# Antibody mutants against an ArsR/SmtB family regulator

The site posed a mixed chemical problem: long, flexible, positively charged side chains lay among nonpolar ones, across helices and a hairpin of two strands. Covering such a surface means displacing water from charged groups, a cost that new contacts have to repay. The target was a metalloregulator ArsR/SmtB family transcription factor from Rubrobacter, and the binder was an antibody Fv. All structures and binding effects here came from calculation, not experiment.

Target sequence: MRPMHGTRRTRPAEAGPADAHIAPEIREASELLKVLGDLTRMRLLCALLREGELSVGGLQAALGMSQSAVSHQLRVLRDARLVGFERSGKTVRYSLADDHVRDLLRVVLEHARHD

Starting Fv: VH: EVQLVESGGGLVQPGGSLRLSCAASGFTLNNNVINWVRQAPGKGLEWVGEILILLGESTTHYAESVKGRFTISRDDSKNSLYLQMNSLKTEDTAVYYCARQELTIDPSDPSNPDGDPWGQGTTVTVSS VL: DIVMTQTPLSLSVTPGQPASISCKSSQSLLDSDGKTQLNWVLQKPGQSPQRLIYEVSNRASGVPDRFSGSGSGTDFTLKISRVEAEDVGVYYCMQDLKPMTFGQGTKLEIK

This is the structural model for those sequences.
């Protein structure tokens, strides 16, 4: 004769909220900050923040870098969606991708300037 | 030295597909805009689309008359571009050219007019 | 899109006489680098198009000095000081500031 199982219990239904907070945007933000954590890329972005837009030649002059070095950094920044470009005729000029990137840079720089 | 050669034209029925090629020599595709331009029999030049190749990325734009039907792609190993034409219409009948626009790295550099060639064209006929 | 409007659409010229072709753009063709992106292209009978003039007034290699371009803002002109038999064909103005667009073309014939 099998023993009978007849006891039913009510359980709390809630999962822990910490599991819901590993969102894809947190991972993307972490990767973005790793890209920003490079001095050369920060100098490039600050040049764009100051000037609004620059050609590769303008960035070479502002940073004291070779064309190939500037182009490499622009590709990394473009992959991270931190810079954009606009073609006009045969000329390409680079800028910060949007107002969010501009605001991010201003806040970071303001924080770094505090004594 | 800088040349573009189109190929792949032919006769196709309405609703059919055809892929054109634009083979580049004397330059690499990066830092260029390559345009596709067509000319219907007895008509003027009509821009079809472009591919901007910058920082290893391709960005494409198309004329409204072909958007959704035509696709530009590239093959760096063959230094070539392709125009995939789907859902062809009789009004797509034309000679198709590719034309280069070399991007300027430093705007203070002298312009190079001989660096922007046109190809010889390839004929597409869309007819029942 | 930038609309390019050419006048006249047809020219018949006695050899040795001048010719003039007008082109009007729907907006400025001035680039951010200070260059104006207006071109003239010739298509001779049975041939592919070839560039004659770039950046308003600069002749491409091998283009005779009887061809000259001028203009500013939205109004541009191609002049041929003395038309020769080899000049027959269709002339297009073309802008490449934005996605490339063309005028309707001007057919030049010898009378």
């Amino acid at each position: 004769m099998r023993p009978m199982h007849g006891t039913r219990r009510t359980r709390p239904a809630e999962a822990g909220p910490a599991d819901a907070h590993i969102a894809p945007e947190i991972r993307e933000a972490s990767e973005l900050l790793k890209v920003l954590g490079d001095l050369t890329r920060m100098r490039l972005l600050c040049a764009l923040l100051r000037e609004g837009e620059l050609s590769v030649g303008g960035l070479q002059a502002a940073l004291g870098m070779s064309q190939s070095a500037v182009s490499h950094q622009l590709r990394v920044l473009r992959d991270a969606r931190l810079v954009g470009f606009e073609r006009s005729g045969k000329t390409v000029r680079y800028s910060l991708a949007d107002d969010h990137v501009r605001d991010l840079l201003r806040v970071v720089l303001e924080h770094a300037r505090h004594d | 030295e800088v040349q573009l050669v189109e190929s792949g034209g032919g006769l196709v029925q309405p609703g059919g597909s055809l892929r054109l090629s634009c083979a580049a020599s004397g330059f690499t595709l990066n830092n260029n805009v390559i345009n596709w331009v067509r000319q219907a029999p007895g008509k003027g030049l009509e821009w079809v689309g472009e591919i901007l190749i910058l920082l290893g990325e391709s960005t494409t734009h198309y004329a409204e008359s072909v958007k959704g039907r035509f696709t530009i792609s590239r093959d760096d190993s063959k230094n070539s571009l392709y125009l995939q034409m789907n859902s062809l219409k009789t009004e797509d009948t034309a000679v198709y050219y590719c034309a280069r626009q070399e991007l300027t790295i430093d705007p203070s550099d002298p312009s190079n007019p001989d660096g922007d060639p046109w190809g010889q064209g390839t004929t597409v006929t869309v007819s029942s | 899109d930038i609309v390019m409007t050419q006048t006249p659409l047809s020219l018949s010229v006695t050899p040795g006489q001048p010719a003039s072709i007008s082109c009007k753009s729907s907006q400025s063709l001035l680039d951010s680098d200070g260059k104006t992106q207006l071109n003239w292209v010739l298509q001779k009978p049975g041939q592919s198009p070839q560039r004659l003039i770039y950046e308003v007034s600069n002749r491409a290699s091998g283009v005779p000095d009887r061809f000259s371009g001028s203009g500013s803002g939205t109004d541009f002109t191609l002049k041929i000081s003395r038309v020769e038999a080899e000049d027959v064909g269709v002339y297009y103005c073309m802008q490449d500031l934005k996605p490339m667009t063309f005028g309707q073309g001007t057919k030049l014939e010898i009378k």

Binder residues are marked HC (heavy chain) or LC (light chain) and numbered sequentially along each chain, while unmarked residues belong to the target. Each mutant was compared with the template, the best design up to that point.

## Around the target's hairpin

The first mutant combined L to R at HC position 52 with P to G at HC position 107, and predicted affinity fell sharply. HC L52 had made no lasting contact, and HC P107 had only grazed S55 and T91. The mutant could not be placed reliably on the target, so its contacts offered no explanation.

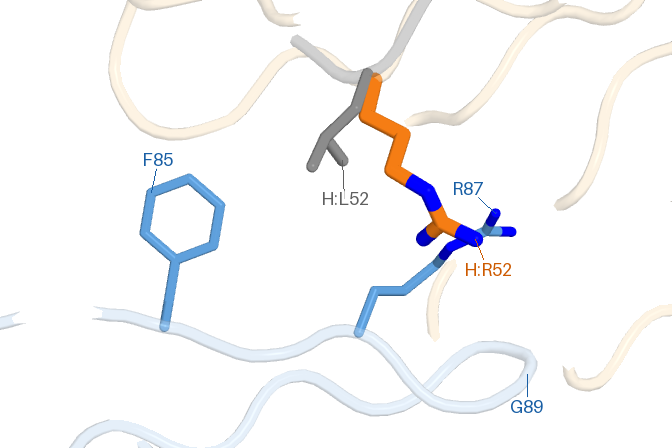
L to R at HC position 52, overlaid on the template's pose near F85, R87 and G89, with the old side chain gray, the new one orange and target residues blue. Each close-up shows one of several predicted models, with close polar atoms joined by dashes; some don't hold up in repeat predictions, and the text doesn't count them.

L to N at HC position 103, together with D to K at LC position 31, made the Fv much less likely to bind, by the model. HC L103 had rested against K90, and LC D31 had lightly touched S88 through T91. Again the pose was uncertain. Lost nonpolar contact and added positive charge near K90 were both plausible causes.

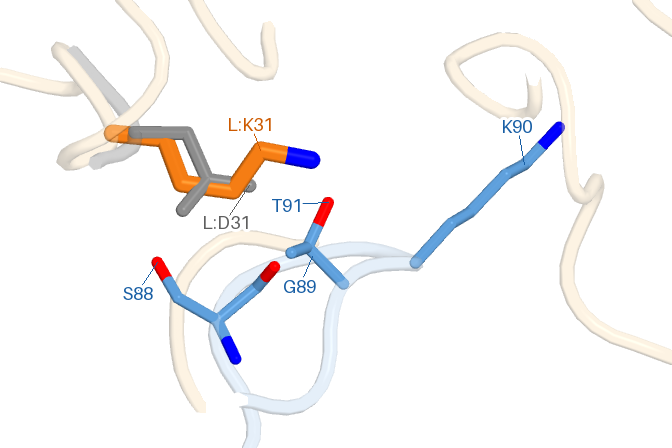
D to K at LC position 31, overlaid on the template's pose beside S88, G89, K90 and T91.

With G to D at HC position 56 and Q to Y at LC position 37, predicted affinity rose greatly. HC G56 had hardly reached R75, whereas the aspartate lay against it in a salt bridge. LC Q37 had only brushed K90, whereas the tyrosine covered G89 and K90 and hydrogen-bonded to the K90 backbone. Elsewhere, HC I105 gained a backbone hydrogen bond with G57, and R93 gained a salt bridge to LC D31 and a hydrogen bond to LC S32. Either mutation could have driven the gain, and both entered the template.

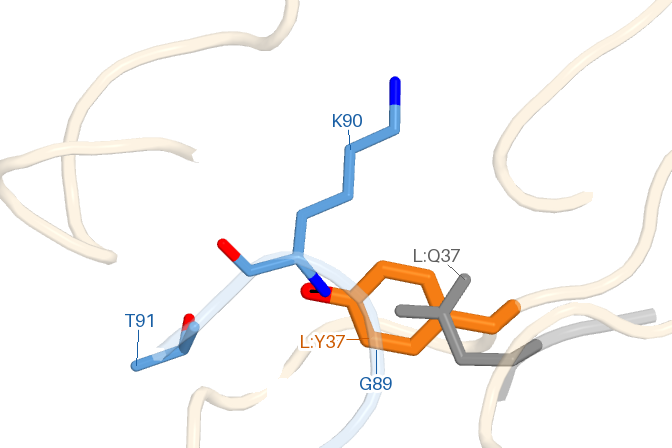
Q to Y at LC position 37, with G89, K90 and T91.

## The strand face and the hairpin's charges

L to V at HC position 54 increased predicted affinity. The leucine had contacted F85 and V92, and the valine kept both while adding Y94. Nearby, HC L55 also reached Y94 and HC E57 met F85, although HC V33 left R87. The shorter, branched side chain may have let this loop settle better on the nonpolar face of the strands. The valine was carried forward.

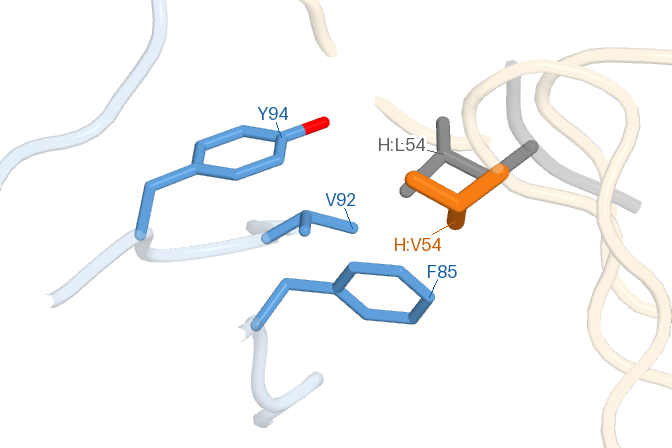
L to V at HC position 54, with F85, V92 and Y94.

Q to D at HC position 101 was paired with D to W at LC position 31, and predicted binding was strongly reduced. HC D101 replaced the glutamine's hydrogen bonds to R87 and the G89 backbone with salt bridges to R87 and K90. LC W31 lay against S88 and R93 but lacked the aspartate's hydrogen bond and salt bridge to them. The new ion pairs apparently did not cover the losses, though the two mutations could not be judged separately.

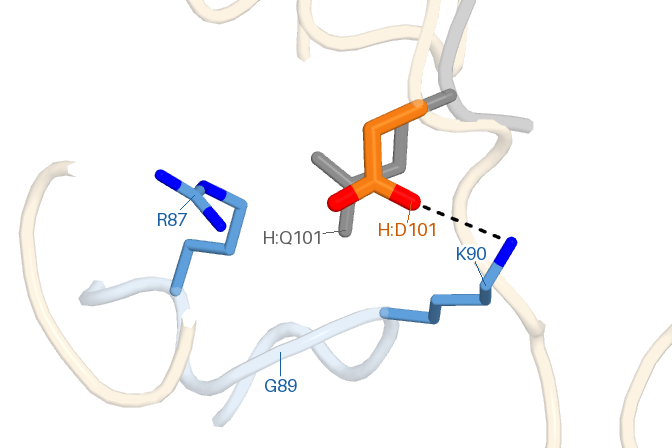
Q to D at HC position 101, with R87, G89 and K90.

For a mutant carrying T to L at HC position 104, S to K at LC position 32 and D to S at LC position 96, predicted affinity rose. HC L104 kept the backbone hydrogen bond and packing with K90 but lost the threonine's contact with T91. LC K32 exchanged a hydrogen bond to R93 for packing against it and formed a salt bridge with E53. LC S96, like the aspartate, only skimmed R87 and G89. HC P107 also settled against S55, and HC S111 against K90. The new charge pair was one possible contributor, and all three mutations joined the template.

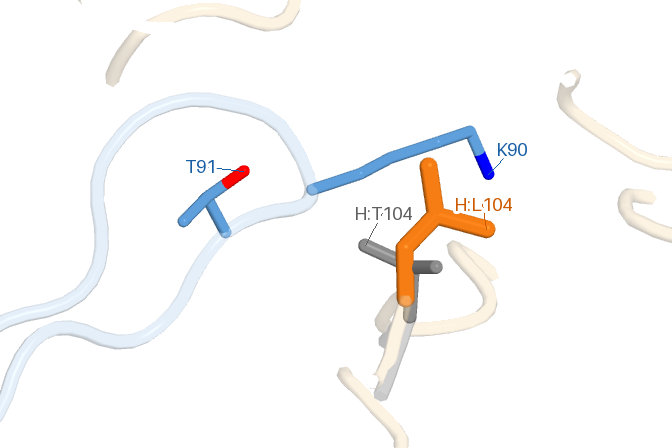
T to L at HC position 104, with K90 and T91.

## CDR-H2 and CDR-L1

After V to P at HC position 54, predicted affinity decreased steeply. The valine's contacts with F85, V92 and Y94 disappeared, and the proline formed no stable ones of its own. HC L55 also came away from R78. Proline restricts the backbone and has no amide hydrogen, so it probably distorted the loop.

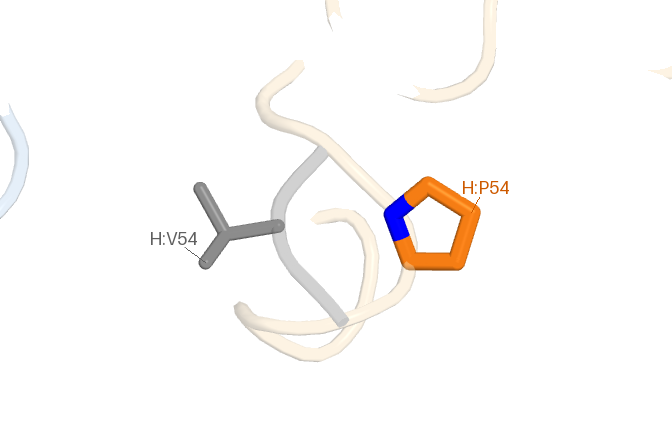
V to P at HC position 54, with the template overlaid on the mutant's pose and no target residue near enough to draw.

Changing D to H at LC position 31 and K to W at LC position 32 left the Fv far less likely to bind, by the model. The histidine still hydrogen-bonded to S88 and the tryptophan still leaned on R93, but the salt bridges to R93 and E53 were both gone. This suggested that ring contacts were a poor substitute for complementary charges here.

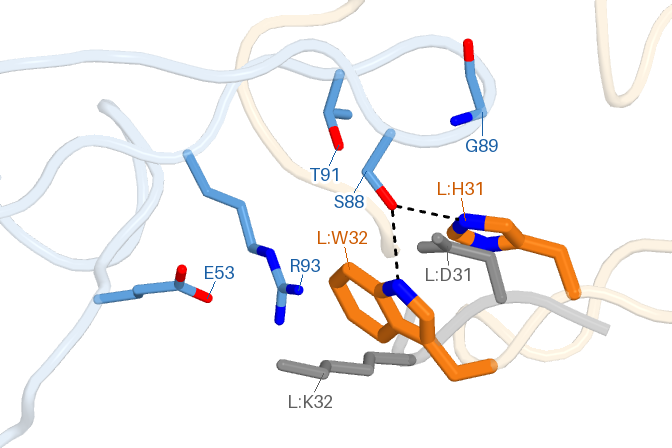
D to H at LC position 31 and K to W at LC position 32, with E53, S88, G89, T91 and R93.

L to N at HC position 55 left predicted binding essentially unchanged. The leucine had lain against L74, R78 and Y94. The asparagine instead touched S71 and hydrogen-bonded to that residue's backbone, while its own backbone bonded to R75. These polar contacts seemed to balance the lost packing, and the template kept leucine.

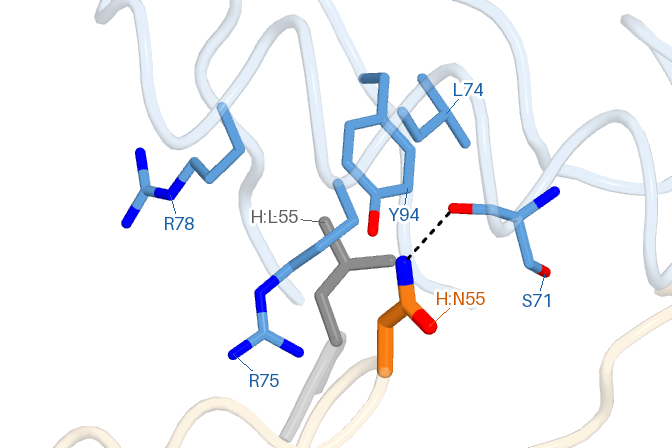
L to N at HC position 55, with S71, L74, R75, R78 and Y94.

On mutation of Y to L at LC position 37, predicted affinity fell. Leucine only grazed G89, giving up the tyrosine's packing against the hairpin turn and its hydrogen bond to the K90 backbone. LC D31 also lost its bonds to S88 and R93, although LC D33 picked up R93. Both the reach of the ring and its hydroxyl probably mattered.

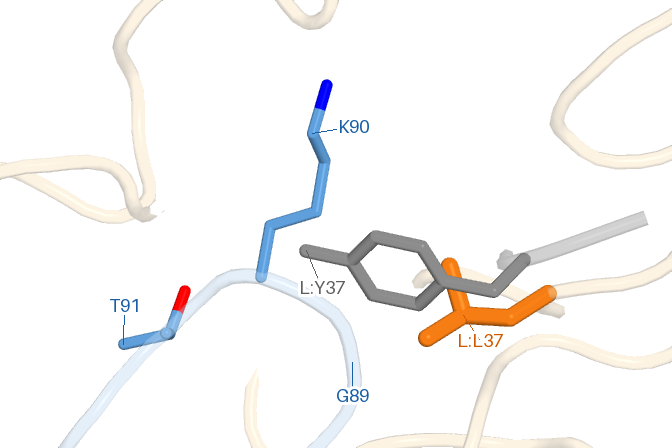
Y to L at LC position 37, with G89, K90 and T91.

Three HC mutations, L to H at position 55, D to A at position 106 and P to A at position 107, together reduced predicted binding. HC H55 kept L74 and Y94, traded R78 for S71 and R75, and hydrogen-bonded to Y94. HC position 106 had no persistent contact before or after. HC A107 retained only a faint touch on T91, where proline had fitted against S55 and T91, and HC I105 lost its backbone bond with G57. A loosened CDR-H3 was one possible cause.

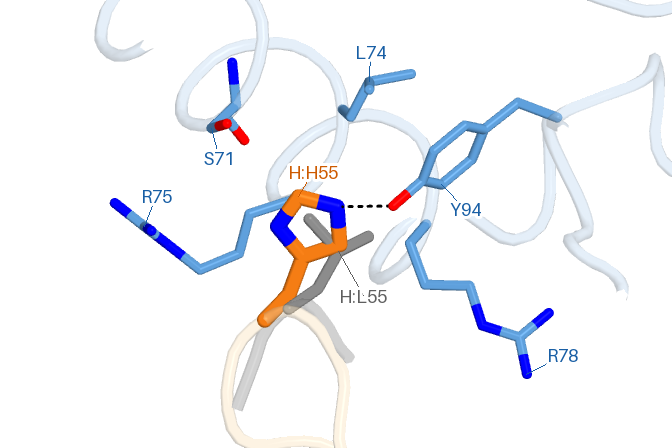
L to H at HC position 55, with S71, L74, R75, R78 and Y94.

V to A at HC position 54, with Y to W at LC position 37, brought a large decrease in predicted affinity. Alanine reached only V92, leaving F85 and Y94. Tryptophan still covered G89 and K90 but made no hydrogen bond to the K90 backbone. Each mutation removed an interaction, and their shares of the loss were unresolved.

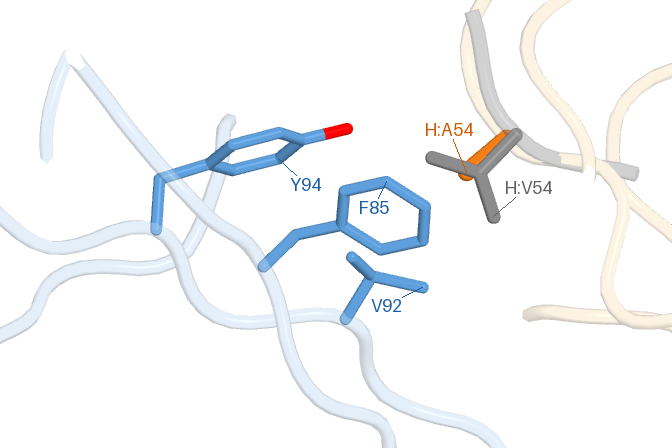
V to A at HC position 54, with F85, V92 and Y94.

## The light chain at the hairpin turn

With K to A at LC position 98, predicted affinity stayed about level. Both side chains made only glancing contact with R87, so there was probably little to gain or lose. The lysine remained in the template.

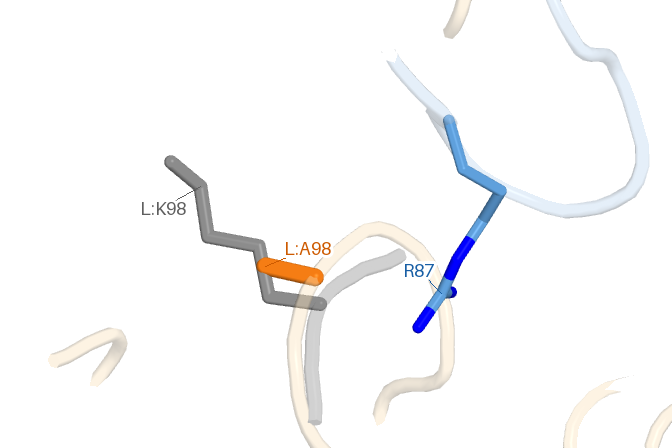
K to A at LC position 98, with R87.

D to T at LC position 31 made binding less likely, by the model. The aspartate had hydrogen-bonded to S88 and formed a salt bridge with R93, while threonine merely brushed S88. LC D33 took over the pairing with R93, apparently without making up the difference. This single mutation supported a role for the aspartate, consistent with the paired mutants that had put K, W or H there.

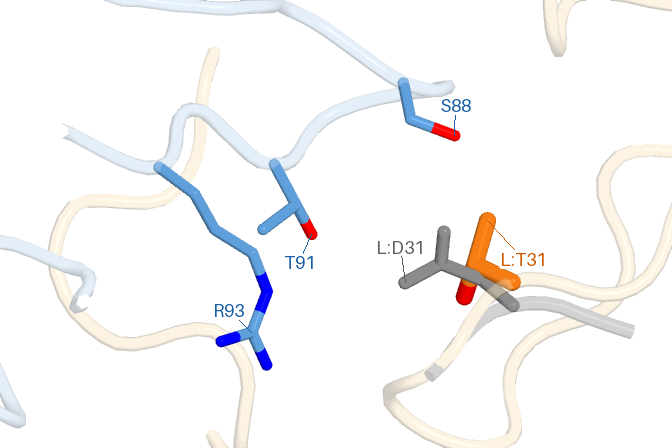
D to T at LC position 31, with S88, T91 and R93.

When Y to R at LC position 37 accompanied L to I at LC position 97, predicted affinity fell markedly. LC I97 preserved the backbone hydrogen bond with G89. LC R37 still touched K90 but lost G89 and the bond to the K90 backbone, and the salt bridge from LC D31 to R93 broke. An extra positive charge beside K90 may have contributed, though arginine was not tested alone.

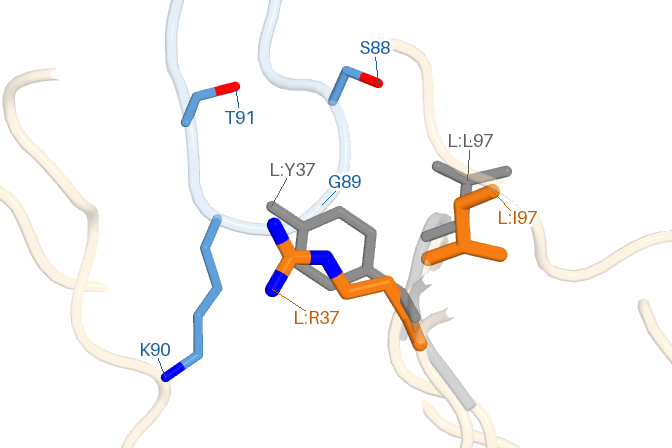
Y to R at LC position 37 and L to I at LC position 97, with S88, G89, K90 and T91.

## The whole interface

The best design differed from the start by HC V54, HC D56, HC L104, LC K32, LC Y37 and LC S96. Its predicted affinity was far higher, and its interface was modelled with confidence.

Best Fv: VH: EVQLVESGGGLVQPGGSLRLSCAASGFTLNNNVINWVRQAPGKGLEWVGEILIVLDESTTHYAESVKGRFTISRDDSKNSLYLQMNSLKTEDTAVYYCARQELLIDPSDPSNPDGDPWGQGTTVTVSS VL: DIVMTQTPLSLSVTPGQPASISCKSSQSLLDKDGKTYLNWVLQKPGQSPQRLIYEVSNRASGVPDRFSGSGSGTDFTLKISRVEAEDVGVYYCMQSLKPMTFGQGTKLEIK

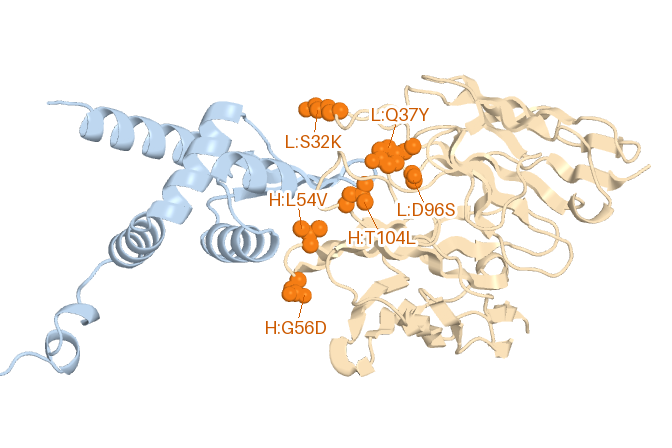
The final complex, with the target pale blue, the binder pale orange and side chains that differ from the start as orange spheres.

The predictions favored a binder that gripped the hairpin turn by its backbone. HC L104 and LC L97 made main-chain hydrogen bonds with K90 and G89, respectively, and LC Y37 added a ring and a hydrogen-bonding hydroxyl. Around the turn, the favored design matched charges: LC D31 with R93, LC K32 with E53, HC E50 with R87 and HC D116 with K90. Of these binder residues, only LC D31 was tested alone. On the helix, HC E57 paired with R78, while the bridge from HC D56 to R75 was not among the final contacts.

Against F85, V92 and Y94, the predictions favored a compact, branched nonpolar residue at HC position 54, with valine ahead of leucine. HC L103, HC I105 and HC P107 supplied further nonpolar contact. HC position 55 tolerated asparagine, and LC position 98 tolerated alanine. The predictions argued against proline at HC position 54, against replacing the tyrosine at LC position 37, and against giving up the acid at LC position 31.